Mutational analysis of a nanobody against an actinomycete HIT family hydrolase

The site posed a problem of mixed chemistry: a largely loop-built surface in which prolines and aromatic rings lay alongside both acidic and basic side chains. A binder had to cover the nonpolar groups without stranding charges away from water or a partner. The target was a HIT family hydrolase from Actinomycetes, and the binder a 121-residue nanobody. All structures and binding changes were computed predictions, not measurements.

Target sequence: MPTTPPTELDCPFCKIAARGEEDTREVFRTESVVAFFPPEPATLGHTLLIPRTHARDIWDVSPDLASELGRATVTLAGAVRRAMRPDGLNVIQSNGAAATQTVMHLHVHVVPRWKGDAVGRIWPPETHYSEDDKDDAWEALRREFRS

Starting nanobody: DVQLVESGGGLVQAGGSLRLSCAASGFPVSDSSMYWGRQAPGKGREWVSDITKRRGKIYYASSVKGRFTISRDNAKNTLYLQMNNLKPEDTALYYCVKLDSIRFFGYKFVWGQGTQVTVSS

Backbone model:
């Protein structure tokens, strides 16, 4: 077991949220969110959007802060579309190491896309789950919303 | 590959001065955002001063502003913290810190081992 959990001081996104700058190419900030470039963008215009209050992932974020992130995502996506004129755009939030999260401060990627860009395909080839497996997953999930 | 080695700490009387050094290897200090952090006994870590890579913009914690000066010598690949008019509350382990990148589009901090500064009254 780790003996000391990560602190907000050890989180680079918390420092950016408190005080960002040209070194992170900050795009904008509000009282609740900040947007900035990663050091190595997936495409030109790839922008990260984070809450200024530390939240580890989607299971740790408050509903009100998640709503602010949602509004800001729309605003940012519009600005990216106008400034970069991409062919398309992905909005990606990775929660957990299996989804490639490496910074444990929730962040939303806004990624402008062009035909033939280096990001490539984000979906797997066809899967072949049985109907029984799909039904089982469906019912298990519906149970979580029991009325 | 990336190494940060702090030195220059020690025991000093209140009102005195010390100059901390951070010898960096594996990267040019001019190409990185660099920081000094500290941890006082029984307290959490805190940021002391920053210097940005592109414009060299400098920041200080309010508790040290006017007394501490961050600088770097690119030829020696070394970051400095000049600490003047030291107070007992400046007693802490002082860390040199580099902002680095991490896979999947993130940032991380790389911390040195620290150098102890003790200010006696």
């Amino acid at each position: 077991m780790p003996t000391t959990p990560p602190t907000e001081l050890d989180c680079p996104f918390c420092k950016i949220a408190a005080r960002g700058e040209e070194d992170t190419r900050e795009v904008f900030r509000t009282e609740s969110v900040v947007a900035f470039f990663p050091p190595e963008p997936a495409t030109l215009g790839h922008t990260l959007l984070i809450p200024r209050t530390h939240a580890r992932d989607i299971w740790d974020v408050s509903p009100d802060l998640a709503s602010e992130l949602g509004r800001a995502t729309v605003t940012l996506a519009g600005a990216v579309r106008r400034a970069m004129r991409p062919d398309g755009l992905n909005v990606i939030q990775s929660n957990g190491a299996a989804a490639t999260q490496t910074v444990m401060h929730l962040h939303v990627h806004v990624v402008p896309r062009w035909k033939g860009d280096a990001v490539g395909r984000i979906w797997p080839p066809e899967t072949h789950y049985s109907e029984d497996d799909k039904d089982d997953a469906w019912e298990a999930l519906r149970r979580e919303f029991r009325s | 590959d990336v190494q940060l080695v702090e030195s220059g700490g020690g025991l000093v009387q209140a009102g005195g001065s010390l100059r901390l050094s951070c010898a960096a290897s594996g990267f040019p200090v001019s190409d990185s955002s660099m920081y000094w952090g500290r941890q006082a006994p029984g307290k959490g870590r805190e940021w002391v001063s920053d210097i940005t890579k592109r414009r060299g913009k400098i920041y200080y914690a309010s508790s040290v502003k006017g007394r501490f000066t961050i600088s770097r010598d690119n030829a020696k690949n070394t970051l400095y913290l000049q600490m003047n008019n030291l107070k007992p509350e400046d007693t802490a382990l002082y860390y040199c810190v580099k902002l680095d990148s991490i896979r999947f589009f993130g940032y991380k901090f790389v911390w040195g081992q620290g150098t102890q500064v003790t200010v006696s009254s």

Residues were numbered sequentially along each chain, not by an antibody convention. All mutations were in the binder, and each variant was built from and compared with the current lead, initially the starting nanobody.

(1) Y59K and Y107T were introduced; relative to the starting nanobody, predicted binding deteriorated sharply. Binder Tyr107, in CDR3, had nestled among target Pro12, Phe13, Ile16, Thr24, Phe36, Pro38 and Pro39 and hydrogen-bonded to the target Phe37 backbone. Binder Tyr59, in CDR2, had rested on target Arg19. The variant could not be placed reliably. Threonine was probably too small for the nonpolar patch, and lysine may have been repelled by the arginine.

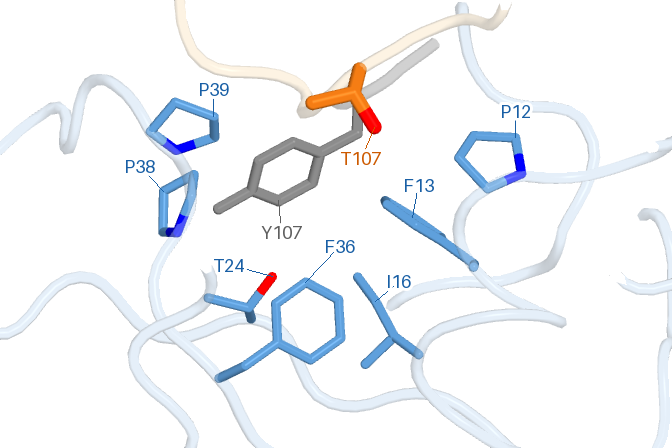
Y107T, with the old side chain in gray, the new one in orange, and target residues including Phe13, Ile16 and Phe36 in blue. The close-ups each come from a single predicted structure, whose polar contacts are dashed; the description keeps to bonds found in a majority of the models.

(2) The main finding for F105H with K108E was a greatly weakened predicted interaction. In the binder's CDR3, Phe105 had fitted against target Pro38, Pro41, Ala42, His46 and His109, whereas binder Lys108 only grazed target Pro12. No dependable complex emerged. The more polar histidine may have suited that pocket poorly, although the charge reversal could also have contributed.

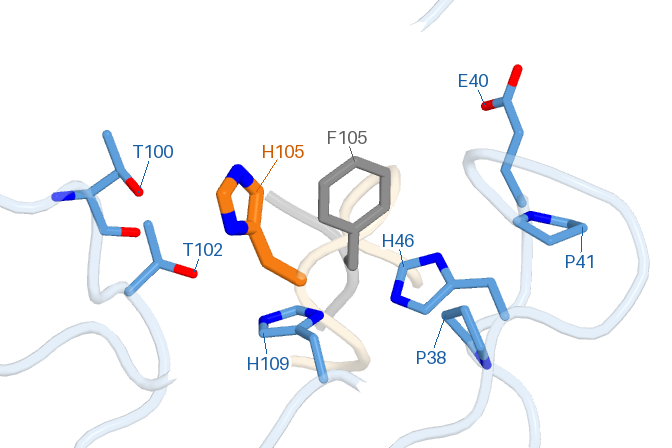
F105H, shown with target Pro38, Pro41, His46 and His109.

(3) Predicted affinity after F104Y and F105H was reduced. Binder His105 left the phenylalanine's pocket for target Thr100 and Thr102, hydrogen-bonding to the backbone of the former. Its CDR3 neighbor, now Tyr104, exchanged contact with target Thr100 for a main-chain hydrogen bond with target Glu40, which also gained a salt bridge to binder Arg103. These polar contacts apparently did not make up for the vacated pocket and hydrogen bonds lost elsewhere.

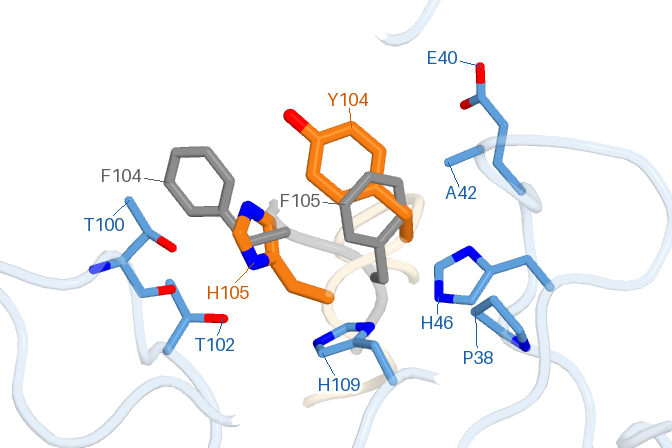
F104Y and F105H, shown with target Glu40, His46, Thr100 and Thr102.

(4) K57R and G106I were introduced; relative to the current lead, modelled binding deteriorated severely. Binder Lys57, in CDR2, had no consistent partner, and binder Gly106, in CDR3, only brushed target Phe13, Pro39 and Val103. Those contacts did not explain the result, and the variant's placement was uncertain. A branched side chain in place of glycine may have distorted the loop between binder Phe105 and Tyr107.

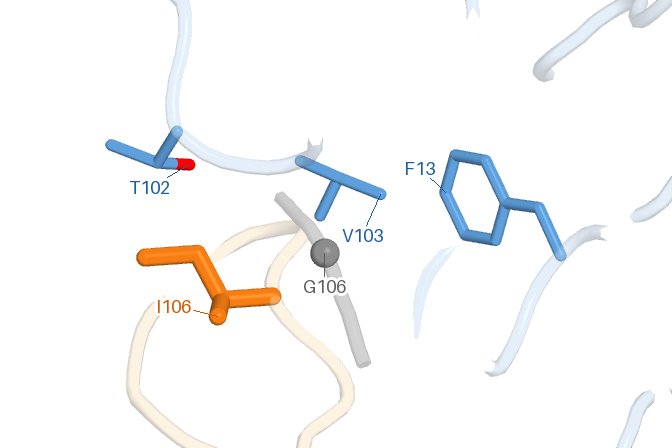
G106I beside target Phe13, Thr102 and Val103.

(5) S33T with Y59N was predicted to weaken the interaction greatly. Binder Ser33, in CDR1, had hydrogen-bonded to target Asp23, while binder Tyr59 lay against target Arg19. Threonine retains a hydroxyl but adds a methyl group that could have crowded the bond, and asparagine offers an arginine much less surface than a ring does. Without a reliable bound structure, both explanations remained tentative.

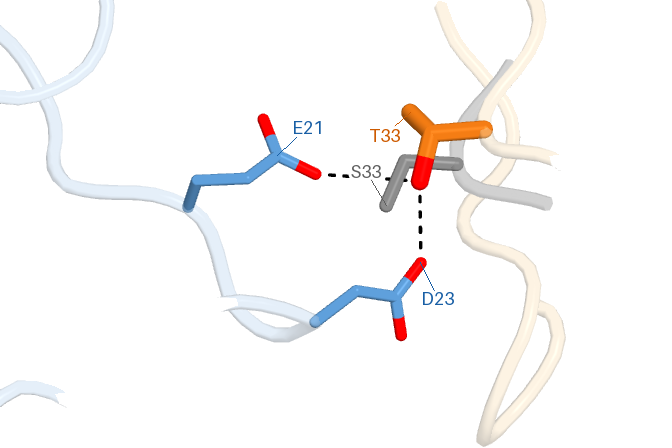
S33T beside target Glu21 and Asp23.

(6) Computed affinity after K57Y and F105N was much reduced. Binder Lys57 had no steady contact to lose, whereas binder Phe105 had occupied the pocket lined by target Pro38, Pro41 and His109. No convincing binding mode was found. A small amide was probably a poor substitute for the ring, though an effect of the new tyrosine could not be excluded.

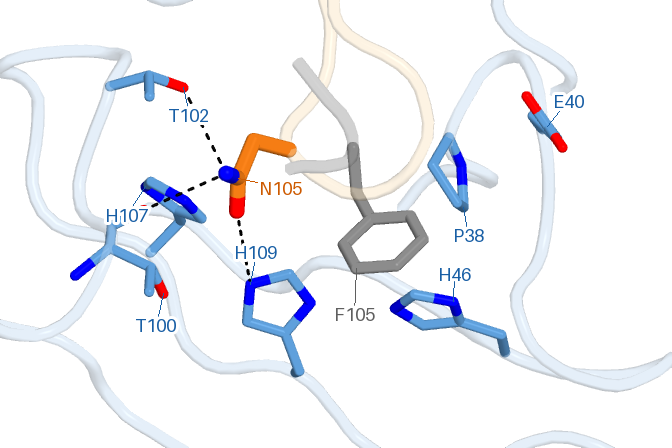
F105N, shown with target Pro38, His46, His107 and His109.

(7) I102L and Y107M were introduced in CDR3; predicted binding deteriorated. Binder Leu102 touched target Thr102, as isoleucine had. Binder Met107 still reached target Pro12, Phe13 and Pro39, but lost target Ile16, Thr24, Phe36 and Pro38 and the hydrogen bond to the target Phe37 backbone. This suggested that a slender nonpolar chain could replace only part of a broad aromatic ring.

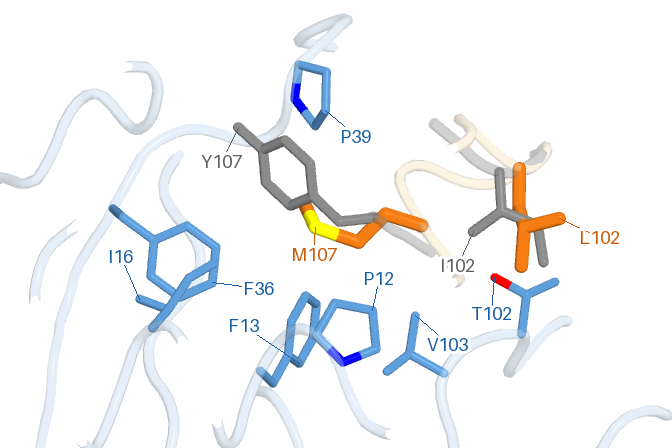
Y107M and I102L, shown with target Pro12, Phe13, Pro39 and Thr102.

(8) The expected effect of Y59N with F104P was a far weaker interaction. The mutations removed the binder rings that had met target Arg19 and Thr100, respectively, and left no trustworthy model of the complex. Proline also restricts the backbone and lacks an amide hydrogen, so it may have disturbed the adjacent binder Phe105.

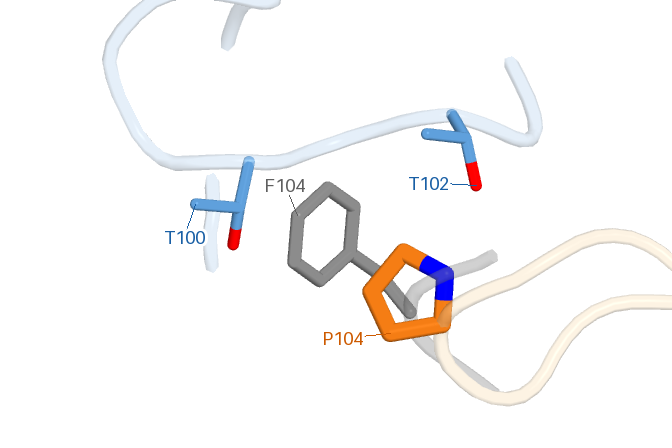
F104P beside target Thr100 and Thr102.

(9) Predicted affinity after T52N and F104Q was reduced. In the binder's CDR2, Asn52 settled against target Glu22, which threonine had only skimmed, and binder Gln104 reached target Thr102 as well as Thr100. However, the backbones of binder Lys53 and Arg55 lost their hydrogen bonds to target Asp23 and Glu22, respectively. A shift in CDR2 may have outweighed the local gains.

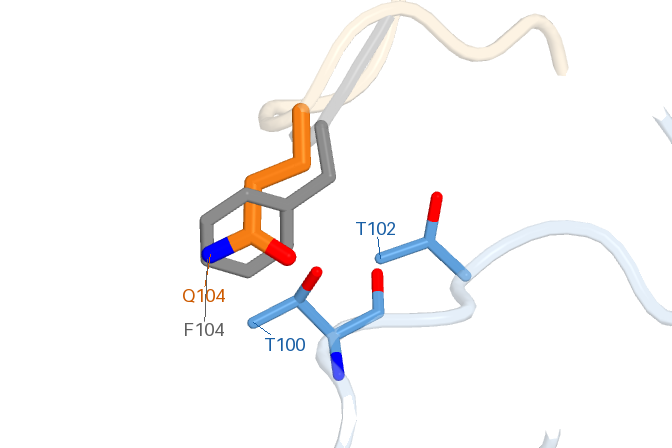
F104Q beside target Thr100 and Thr102.

(10) R103E and F104I were introduced in CDR3; computed binding deteriorated sharply. Binder Arg103 had hydrogen-bonded through its backbone to target Thr102, while binder Phe104 leaned on target Thr100. The variant had no well-defined position on the target. Glutamate could in principle keep a backbone bond, so repulsion from nearby target Glu40, or the loss of the neighboring ring, seemed a likelier cause.

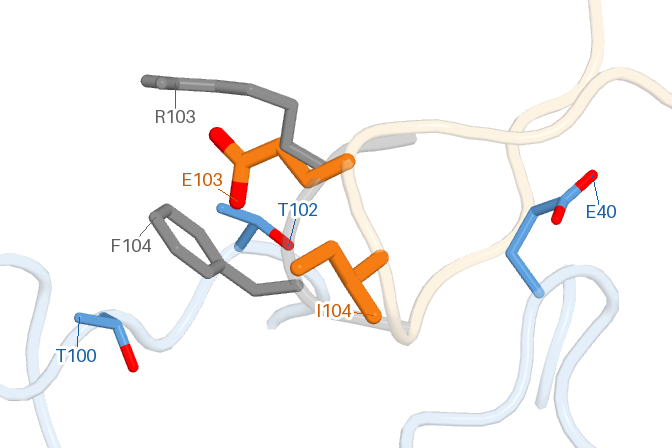
R103E and F104I, overlaid on the earlier design's pose, with target Glu40, Thr100 and Thr102.

(11) Y35Q with Y59E was predicted to weaken the interaction. Binder Tyr35, in CDR1, had pressed against target Lys15, but glutamine made only glancing contact with target Leu9 and Lys15. Binder Glu59 replaced ring packing on target Arg19 with a salt bridge, and binder Trp47 exchanged target Lys15 for Arg19. The new ion pair may have been worth less than the packing surrendered.

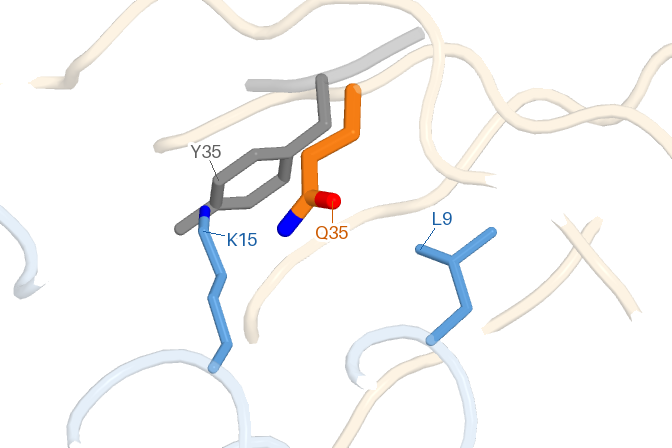
Y35Q beside target Leu9 and Lys15.

(12) Modelled affinity after K53L and F104Y was greatly reduced. Binder Lys53, in CDR2, had lain against target Asp23 and hydrogen-bonded to it through the backbone, and binder Phe104 had contacted target Thr100. The new contacts could not be established. Leucine removed a positive charge beside an acidic loop, plausibly a larger disturbance than adding a hydroxyl to the ring.

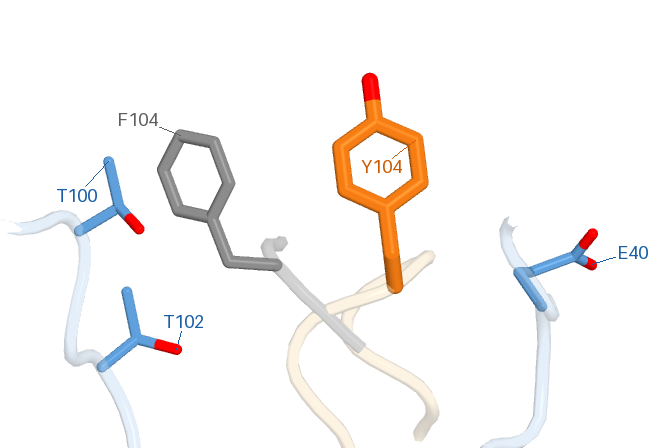
F104Y, overlaid on the earlier design's pose, with target Glu40, Thr100 and Thr102.

(13) Y35F and R54Y were introduced; relative to the current lead, predicted binding improved. Binder Arg54, in CDR2, had hydrogen-bonded with target Glu22 and Asp23 but sat near the like charge of target Arg25. Binder Tyr54 instead lay across target Glu22, Asp23 and Thr24, with a main-chain hydrogen bond to the glutamate. Binder Phe35 kept target Lys15 and added Leu9, both of which binder Trp47 released. Relief of repulsion and broader ring packing were plausible contributors. The variant, with both mutations, became the current lead.

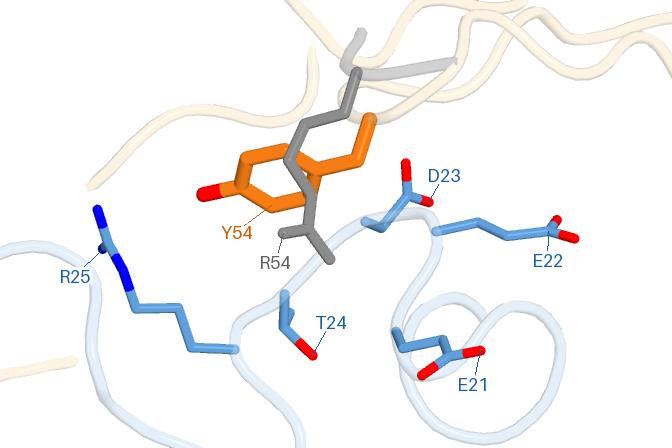
R54Y, with the earlier binder overlaid on the new pose, beside target Glu22, Asp23, Thr24 and Arg25.

(14) The main finding for Y54R with S101P was a much weaker predicted interaction. The restored binder Arg54 touched target Glu22 but lost the tyrosine's main-chain bond and wider packing, and again approached target Arg25. Binder Pro101, in CDR3, contacted target Pro39 as serine had. The contacts pointed toward the reversion, although proline may also have strained its loop.

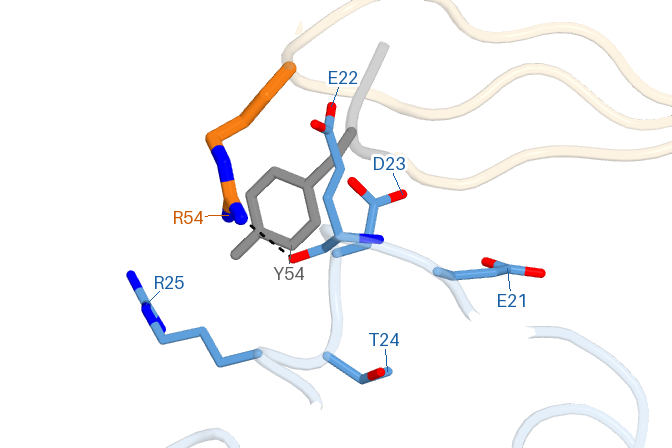
Y54R beside target Glu22, Asp23, Thr24 and Arg25.

(15) Expected affinity after Y54R and Y107F was sharply reduced. The binder lost the ring covering target Glu22 to Thr24, together with the hydroxyl of its own Tyr107, which sat among target Phe13, Ile16 and Phe36. No reliable complex was obtained. Phenylalanine could presumably have made similar nonpolar contacts, but the accompanying reversion left the value of the hydroxyl unresolved.

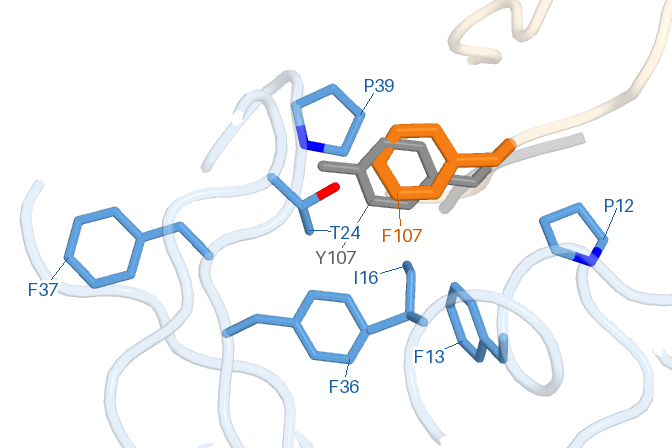
Y107F, shown with target Phe13, Ile16, Phe36 and Phe37.

(16) S33T and Y54R were introduced; modelled binding deteriorated severely. In the current lead, binder Ser33 hydrogen-bonded to target Lys15 and Asp23, and binder Tyr54 rested on that same aspartate. The variant's bound arrangement was uncertain. The mutations may have jointly unsettled the hold on the acidic loop, with arginine also restoring repulsion from target Arg25.

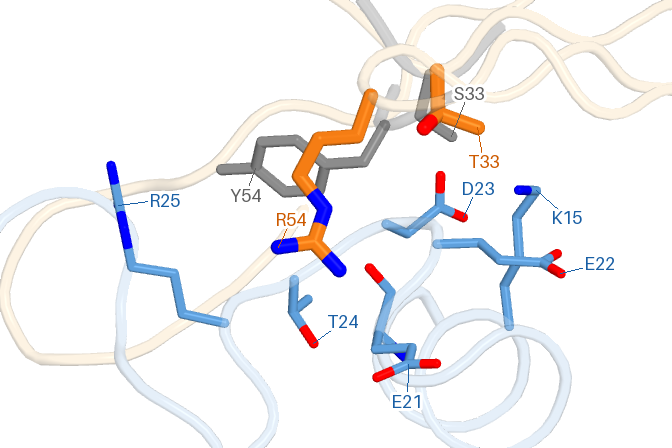
S33T and Y54R, overlaid on the earlier design's pose, with target Lys15, Glu22, Asp23 and Arg25.

(17) F35D with F104Y was predicted to strengthen the interaction. Binder Asp35 kept contact with target Leu9 and formed a salt bridge with target Lys15, against which phenylalanine had simply rested. Binder Tyr104 spanned target Thr100 and, newly, Thr102. Charge pairing was a plausible explanation, particularly as F104Y had appeared earlier in less favorable variants, but neither mutation was tested alone. Both were carried forward into the current lead.

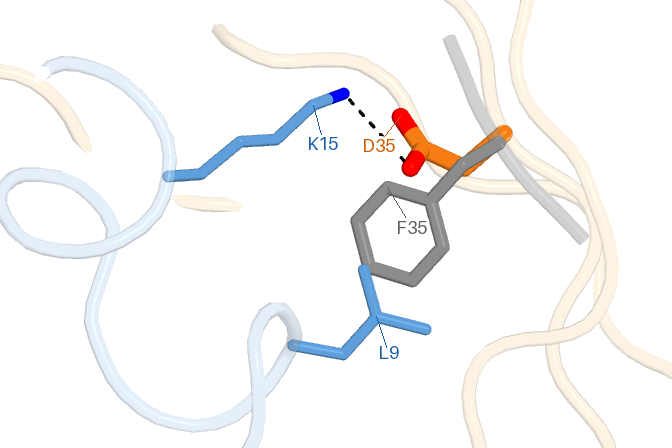
F35D beside target Leu9 and Lys15.

(18) Predicted affinity after D35L and F105Q was greatly reduced. Binder Leu35 touched target Lys15 but could not pair with its charge. Binder Gln105 abandoned the pocket around target Pro38 and His109, contacting target Thr102 and hydrogen-bonding to target His107 and the Thr100 backbone. As with histidine at this position, new hydrogen bonds seemed a poor exchange for a buried ring, though the lost salt bridge may have mattered too.

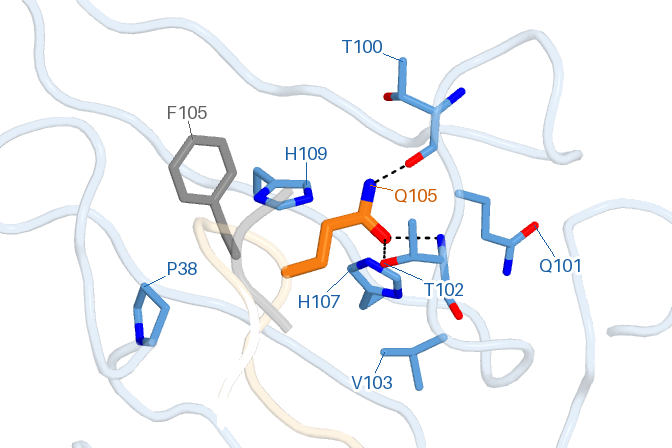
F105Q, shown with target Pro38, Thr100, Thr102, His107 and His109.

The best design overall was variant 17, which differed from the starting nanobody by Y35D, R54Y and F104Y. Its predicted binding was far better than at the start, and its interface was modelled with confidence.

Final nanobody: DVQLVESGGGLVQAGGSLRLSCAASGFPVSDSSMDWGRQAPGKGREWVSDITKYRGKIYYASSVKGRFTISRDNAKNTLYLQMNNLKPEDTALYYCVKLDSIRYFGYKFVWGQGTQVTVSS

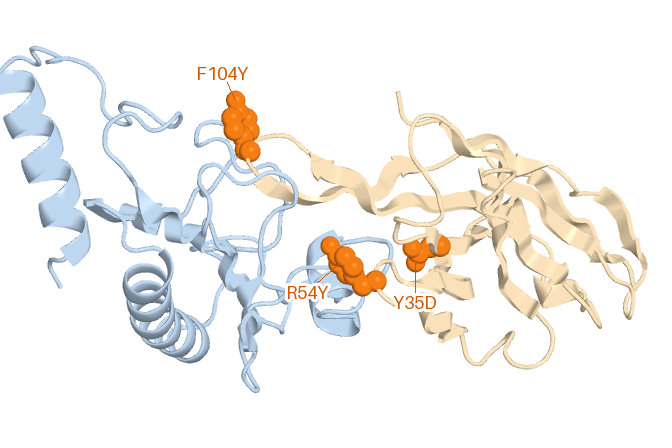
The whole final complex, with the target in pale blue, the binder in pale orange, and the Y35D, R54Y and F104Y side chains as orange spheres.

The predictions favored a binder anchored by CDR3 aromatics: Phe105 in the target's proline- and histidine-lined pocket, and Tyr107 on the patch around target Phe13, Ile16 and Phe36. Glycine was retained between them, and a ring at binder position 104 faced the target's threonines. At the charged part of the site, they favored an acid at binder position 35 opposite target Lys15, and a neutral aromatic at binder position 54 along the acidic loop. Binder Ser33, Lys53 and Tyr59 supported this arrangement, as did salt bridges from binder Arg45 to target Asp10 and from binder Asp50 to target Lys15 and Arg19.

Because mutations came in pairs, these preferences remained inferences. Within that limit, the predictions argued against polar replacements at binder position 105, nonaromatic ones at 107 or 59, a positive charge at 54, bulk at 106, and proline at 101 or 104. In CDR3 especially, they favored keeping well-seated rings over trading them for hydrogen bonds.